# Reshaping a minibinder for a Belnapia DUF6894 protein

The target is a DUF6894 domain-containing protein from Belnapia: MPRFFLHVRTDEDLISDPEGSELPDLISAQNEALVGLRQLVADSIRGSRIPVVQQIEIADEVGQILATVRFQDALQSLEADYRR

The starting design is an 88-residue minibinder: MEIEELLEELEEAAREFLEAPEGEEEEAKRRFLSVIRALRRELRRRRVPGFQVALTILRHRVLKAPKGDPSIYEGVLELVRDVRRAIQ

Predicted starting complex, target first:
Amino acid sequence: MPRFFLHVRTDEDLISDPEGSELPDLISAQNEALVGLRQLVADSIRGSRIPVVQQIEIADEVGQILATVRFQDALQSLEADYRR
Amino acid sequence: MEIEELLEELEEAAREFLEAPEGEEEEAKRRFLSVIRALRRELRRRRVPGFQVALTILRHRVLKAPKGDPSIYEGVLELVRDVRRAIQ
């Protein structure tokens, strides 16, 4: 099972994921990042303290960036679910 | 180890880091990081999505903290609550 590294890009720096996650494919890694960002958005709305997270950068084991899931994607995903 | 036991250990580790006496901060931090790692693995094994990002951020906050901080402890309580809700 491939291993993906979900690095967290903030307005100040990149928080590296040193362990990674074994996930079946890139789509699964993108979903993990999206759900994670949606959770952070919900916590921010409730007034919880969080860093200013801009996006998740998904890398492979050699450090190549395979995909980026942006904070905007999480907001759009929440808006779509709300309209359903 | 079951997720609920790991959540209890995470709360305990966060409290111990918050209350660690001078000279014991590094040992408390090591235990805290160990429990975070175990929880990441178990949530992935059980296919509970969405917590890998939050746990990566938590790990980072713990690594940067020279000593325990009430905001880190409060963050753990919120995380534990969210995980419990997700596994019901």
């Amino acid at each position: 099972m491939p291993r993906f590294f979900l690095h967290v890009r903030t307005d100040e720096d990149l928080i590296s994921d040193p362990e990674g996650s074994e996930l079946p494919d890139l789509i699964s890694a993108q979903n993990e990042a999206l759900v994670g960002l949606r959770q952070l958005v919900a916590d921010s709305i409730r007034g919880s303290r969080i860093p200013v997270v801009q996006q998740i950068e998904i890398a492979d084991e050699v450090g190549q960036i395979l995909a980026t899931v942006r904070f905007q994607d999480a907001l759009q995903s929440l808006e779509a679910d709300y309209r359903r | 180890m079951e997720i609920e036991e790991l959540l209890e250990e995470l709360e305990e580790a966060a409290r111990e880091f918050l209350e660690a006496p001078e000279g014991e901060e590094e040992e408390a931090k090591r235990r805290f990081l160990s429990v975070i790692r175990a929880l990441r693995r178990e949530l992935r094994r059980r296919r509970v999505p969405g917590f890998q990002v939050a746990l990566t951020i938590l790990r980072h906050r713990v690594l940067k903290a020279p000593k325990g901080d009430p905001s880190i402890y409060e963050g753990v309580l919120e995380l534990v609550r969210d995980v419990r809700r997700a596994i019901q």

The site combines an acidic stretch (target D17, E19 and E32) with a nonpolar patch (target V8, G36, L40 and I56). Binder helix 3 lies on the patch, while helix 2 presents arginines to the acidic loop.

All structures here are computed, and every binding outcome is inferred from them rather than measured. Each mutant is compared with the parent, meaning the best design so far.

## 1. R61M

Binder R61, in helix 3, has no lasting contact with the target. Does methionine there matter?

The change is predicted to diminish binding. M61 finds no steady partner either, so the contacts leave the loss unexplained.

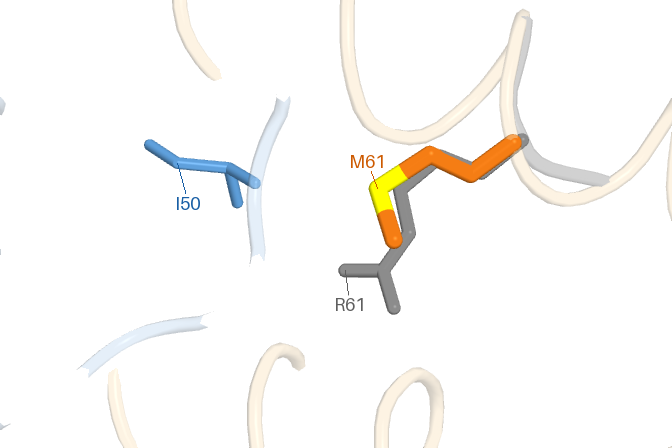
R61M near target I50, with the old side chain gray, the new one orange and the target blue. Each close-up shows one of several predicted models, with close polar atoms joined by dashes; some don't hold up in repeat predictions, and the text doesn't count them.

## 2. G50N

Binder G50, in the loop before helix 3, hydrogen-bonds through its backbone to target E32. What does asparagine do here?

Predicted affinity falls sharply. N50 keeps the bond and meets target V35, but binder T56 leaves target D17, among other shifts. This turn may need glycine's flexibility.

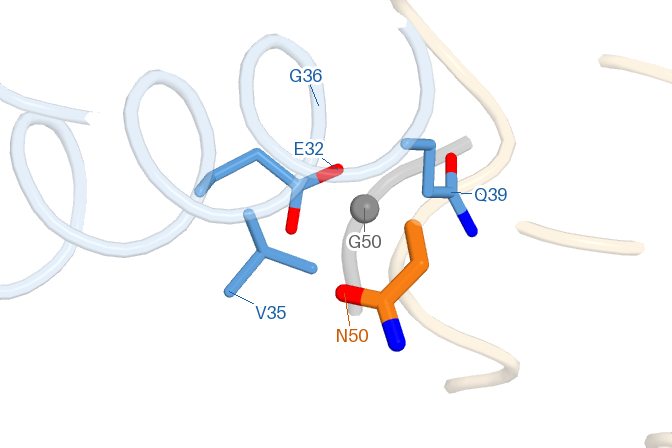
G50N with target E32, V35, G36 and Q39.

## 3. R47I

Binder loop residue R47 only grazes target M1. How does isoleucine compare?

Predicted binding is essentially unchanged, and the parent stays. I47 has no persistent target contact, suggesting a peripheral position.

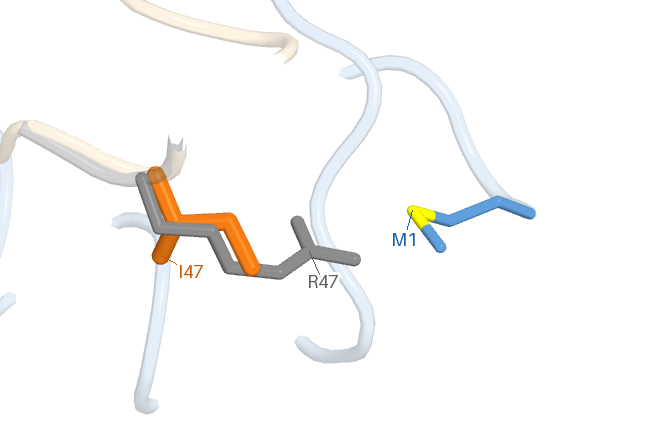
R47I beside target M1.

## 4. D82Q

In helix 4, binder D82 sits near another negative charge, target D43. What follows from neutral glutamine?

Predicted affinity holds level. Q82 rests against target D43, and binder D69 pairs with target R49. Any repulsion relieved was probably minor, and the change is not kept.

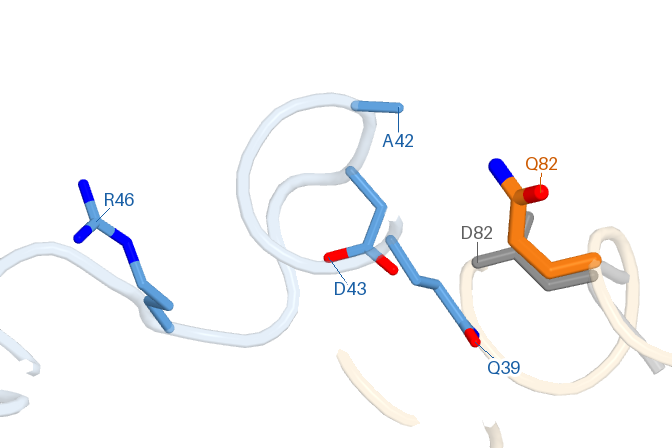
D82Q with target Q39, D43 and R46.

## 5. Q52N

Binder Q52, in helix 3, touches target E32 and bonds to it through the backbone. What if it shortens to asparagine?

The prediction hardly moves, so Q52 stays. N52 still touches target E32 and hydrogen-bonds to target S21, while binder R40 bonds to target G20's backbone. Losing binder F51's bond to target E32 may offset these additions.

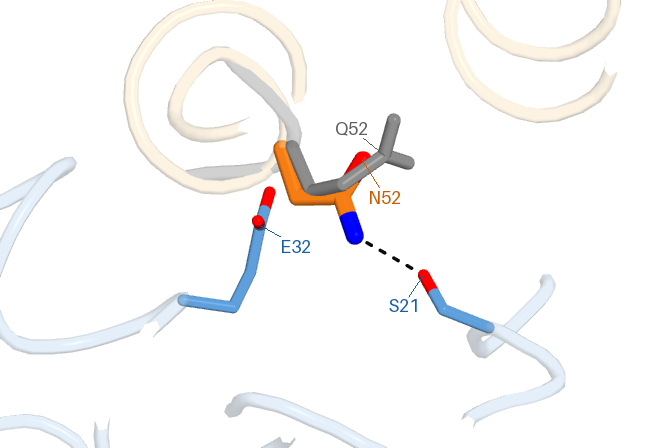
Q52N with target S21 and E32.

## 6. P49I

Binder loop residue P49 brushes target E32 and V35. How does isoleucine fare?

It is predicted to stabilize the complex, and this mutant becomes the parent. I49 settles against both residues, although binder R37 loses its salt bridge to target E19. Fuller nonpolar contact likely helps, as may freeing the backbone from proline.

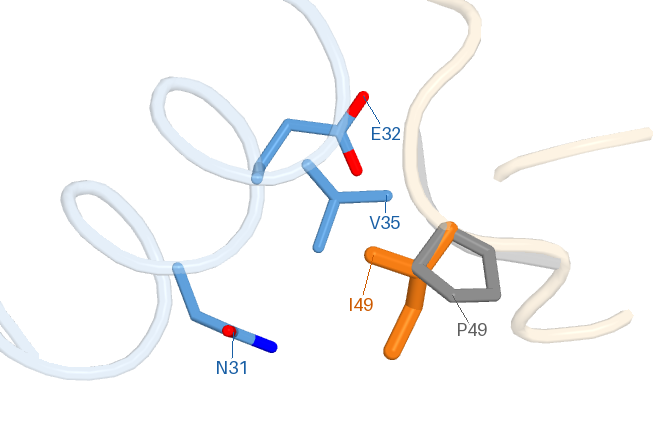
P49I with target N31, E32 and V35.

## 7. R61Y

Binder R61 now lies near the similarly charged target R49. What happens with tyrosine?

The result is a predicted loss. Y61 leans on target P51 and binder R41 pairs with target E19, but a salt bridge between binder D82 and target R46 disappears. Since methionine also fared worse, arginine may help position this part of the binder.

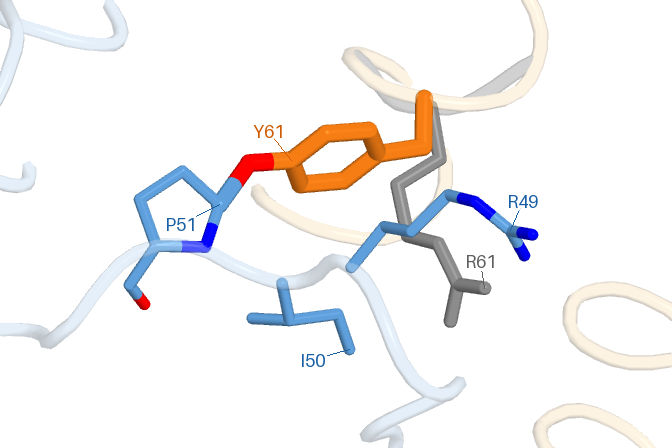
R61Y with target R49, I50 and P51.

## 8. I49V

Binder I49 rests on target E32 and V35. Does trimming it to valine make a difference?

Predicted binding is similar, and I49 remains. V49 holds both contacts while charge pairings shift elsewhere, so a smaller branched side chain seems sufficient.

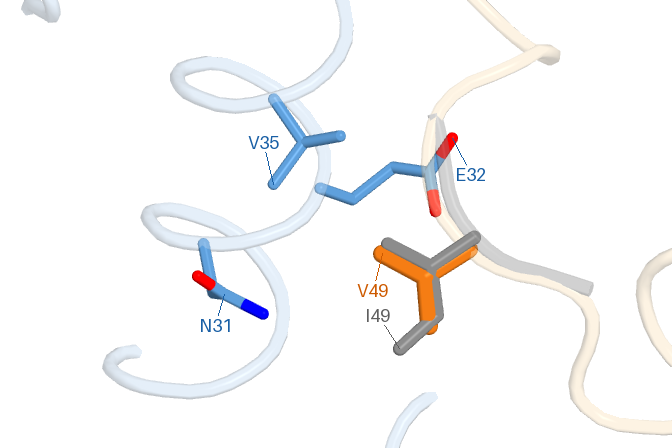
I49V with target N31, E32 and V35.

## 9. R40V

From helix 2, binder R40 forms a salt bridge with target D17. What is the effect of valine?

It is predicted to destabilize the complex greatly. V40 makes no stable contact, binder F51 loses its bond to target E32, and binder T56 leaves target D17. A new bridge from binder R41 to target E19 apparently cannot replace the original anchor.

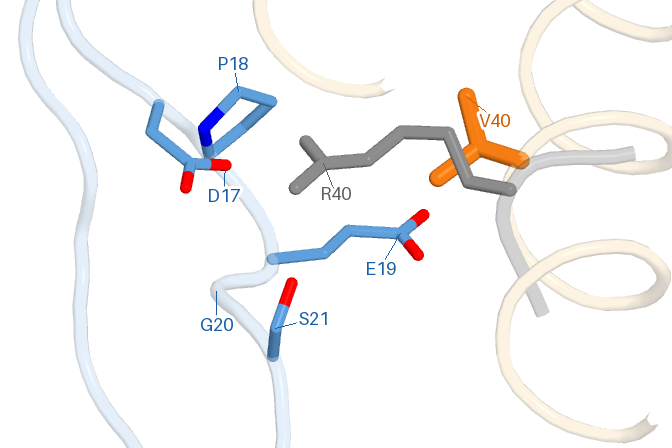
R40V beside the target loop from D17 to S21.

## 10. T56I

Binder T56, in helix 3, lies against target D17. What does isoleucine bring?

Predicted affinity rises, and T56I joins P49I in the parent. Binder I56 keeps that contact and also reaches target L6, probably burying more nonpolar surface.

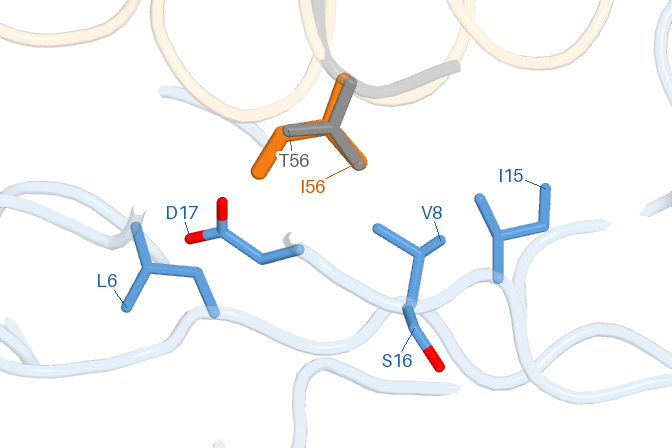
T56I with target L6, V8, I15 and D17.

## 11. R59H

Binder R59, in helix 3, leans on target P18. How does histidine behave?

The change is neutral in the prediction and is set aside. H59 also meets target P18, suggesting that this contact does not require arginine.

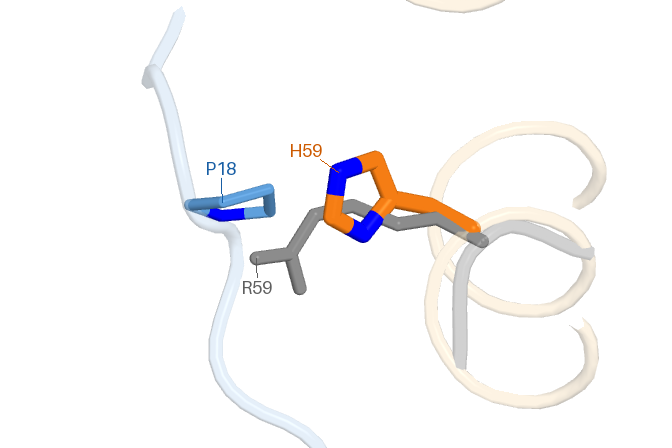
R59H beside target P18.

## 12. R59N

The parent still has R59 against target P18. What about the smaller asparagine?

Predicted affinity again stays level, leaving the parent in place. N59 only skims target P18, so that contact likely contributes little.

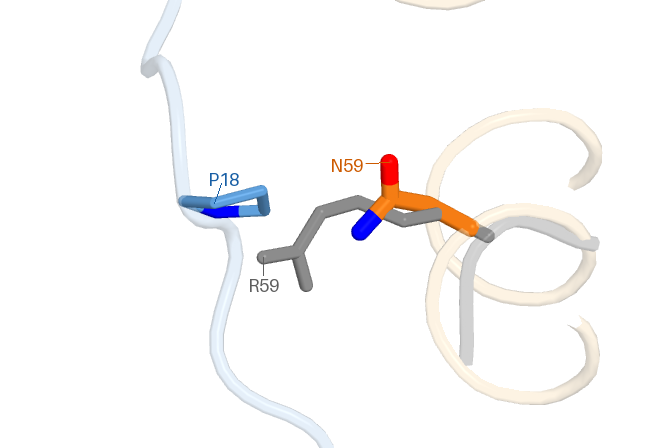
R59N beside target P18.

## 13. I56H

Binder I56 touches target L6 and D17. How does a polar histidine ring compare?

A large predicted loss follows. H56 hydrogen-bonds to the backbone of target I15, S16 and D17 but gives up L6, and binder E78 and D82 lose their salt bridges to target R46. The new bonds probably cannot repay the cost of burying a polar ring and losing nonpolar contact.

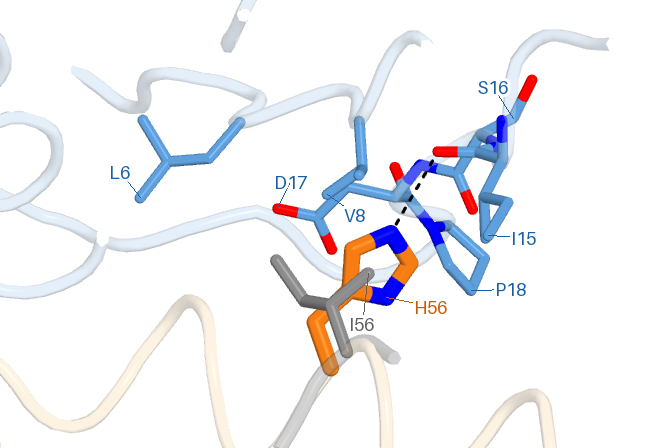
I56H with target L6, I15, S16 and D17.

## 14. I49V

Binder I49 still contacts target E32 and V35. How does valine fare now that the parent carries T56I?

There is no appreciable predicted change, and I49 is retained. V49 preserves both contacts, again suggesting that isoleucine's extra carbon is dispensable.

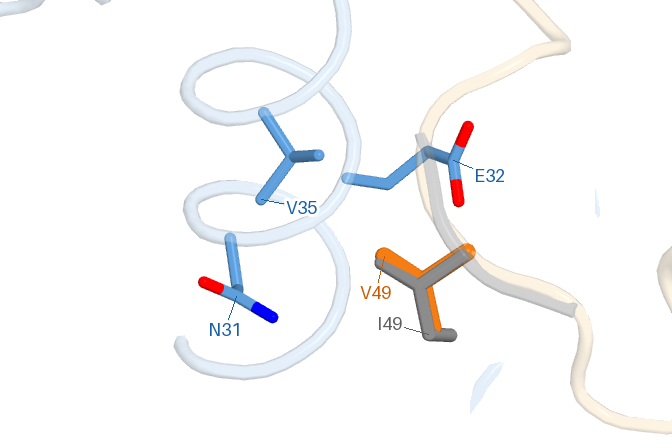
I49V near target N31, E32 and V35.

## 15. F51N

At the start of helix 3, binder F51 bonds through its backbone to target E32. What comes of replacing it with asparagine?

The change is predicted to boost binding and enters the parent. N51 keeps the bond, binder R44 trades target S21 for a salt bridge with E32, and binder D82 meets target Q39, while binder I49 slips off target E32. The benefit may come indirectly, from this resettling.

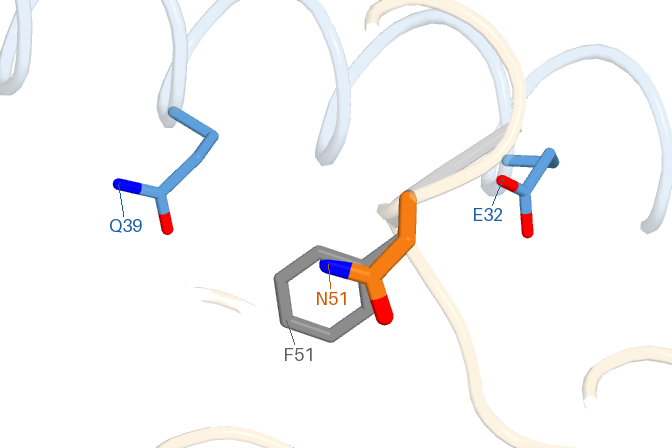
F51N with target E32 and Q39.

## 16. R37K

In this parent, R37 of helix 2 touches target E19 and forms a salt bridge with it. Does lysine act differently?

Predicted binding is about equal, so R37 stays. K37 reproduces both interactions, suggesting that either positive side chain serves.

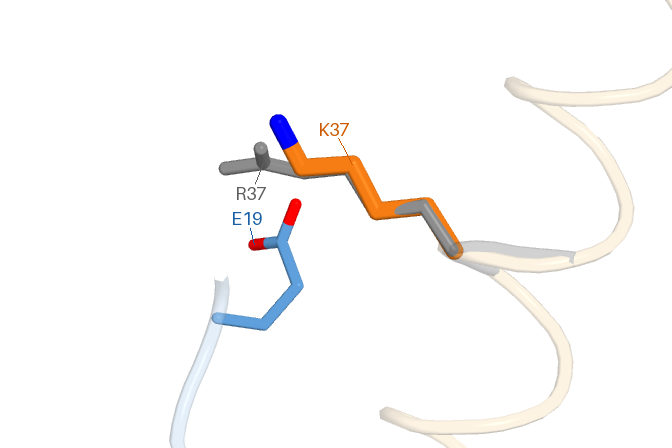
R37K beside target E19.

## 17. E78D

Binder E78, in helix 4, presses against target D43 despite their shared charge. What does the shorter aspartate do?

Predicted affinity is little altered, and the parent stands. D78 leaves target D43 and hydrogen-bonds to target S48, plausibly an even trade.

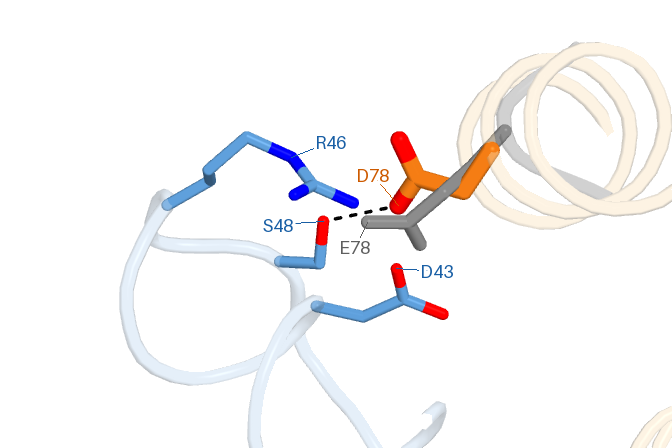
E78D with target D43, R46 and S48.

## 18. V53M

Binder V53, in helix 3, nestles against target G36 and I56. What happens with the longer methionine?

It is predicted to diminish binding severely. M53 adds contact with target A33, but binder G50, N51 and Q52 all lose their backbone bonds to target E32. The extra bulk likely pries the start of the helix away.

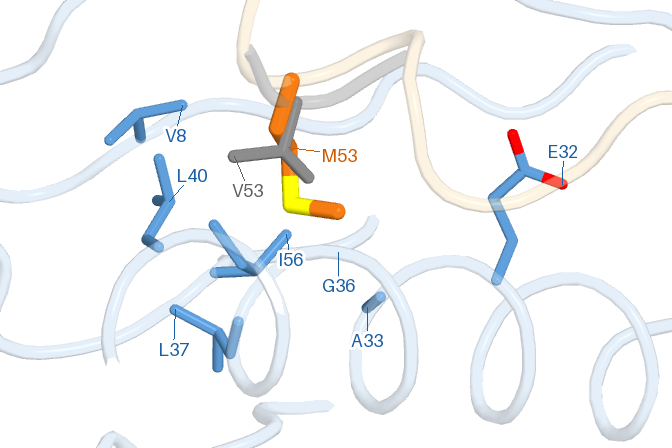
V53M with target E32, A33, G36 and I56.

## The resulting design

The best design is mutant 15, carrying P49I, F51N and T56I: MEIEELLEELEEAAREFLEAPEGEEEEAKRRFLSVIRALRRELRRRRVIGNQVALIILRHRVLKAPKGDPSIYEGVLELVRDVRRAIQ

It shows a large predicted gain over the start, and its interface is modelled with confidence.

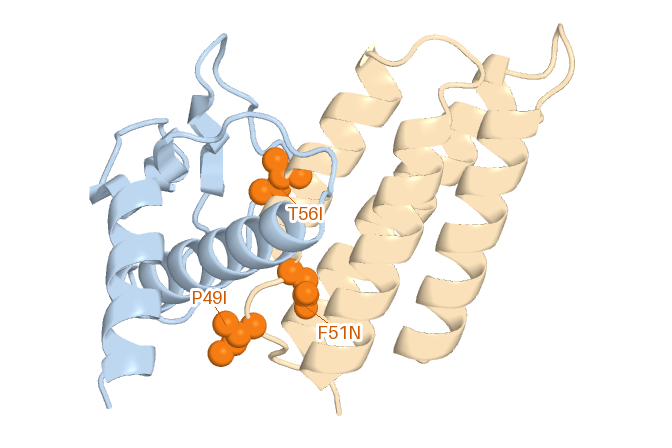
The final complex, with the target pale blue, the binder pale orange and the changed side chains I49, N51 and I56 as orange spheres.

## What this target wants

The predictions favor a binder whose backbone at positions 50 to 52 hydrogen-bonds to target E32, with glycine at 50 and asparagine rather than phenylalanine at 51. Around this they favor branched nonpolar side chains: isoleucine or valine at 49 against target V35, compact valine at 53 against target G36, and isoleucine at 56 reaching target L6. Binder I57, never varied, covers target V8, L40 and P51.

Among the binder's charges, the predictions favor arginine at 40, paired with target D17, and at 61, which ends up bonded to the backbone of target R49. Position 37 accepts arginine or lysine, and 47, 52, 59, 78 and 82 tolerate the changes tried.

The changes to avoid, by these predictions, are extra bulk at binder positions 50 or 53, a polar ring at 56, and removal of arginine at 40 or 61. Added contacts tend not to raise predicted affinity when they displace these anchors.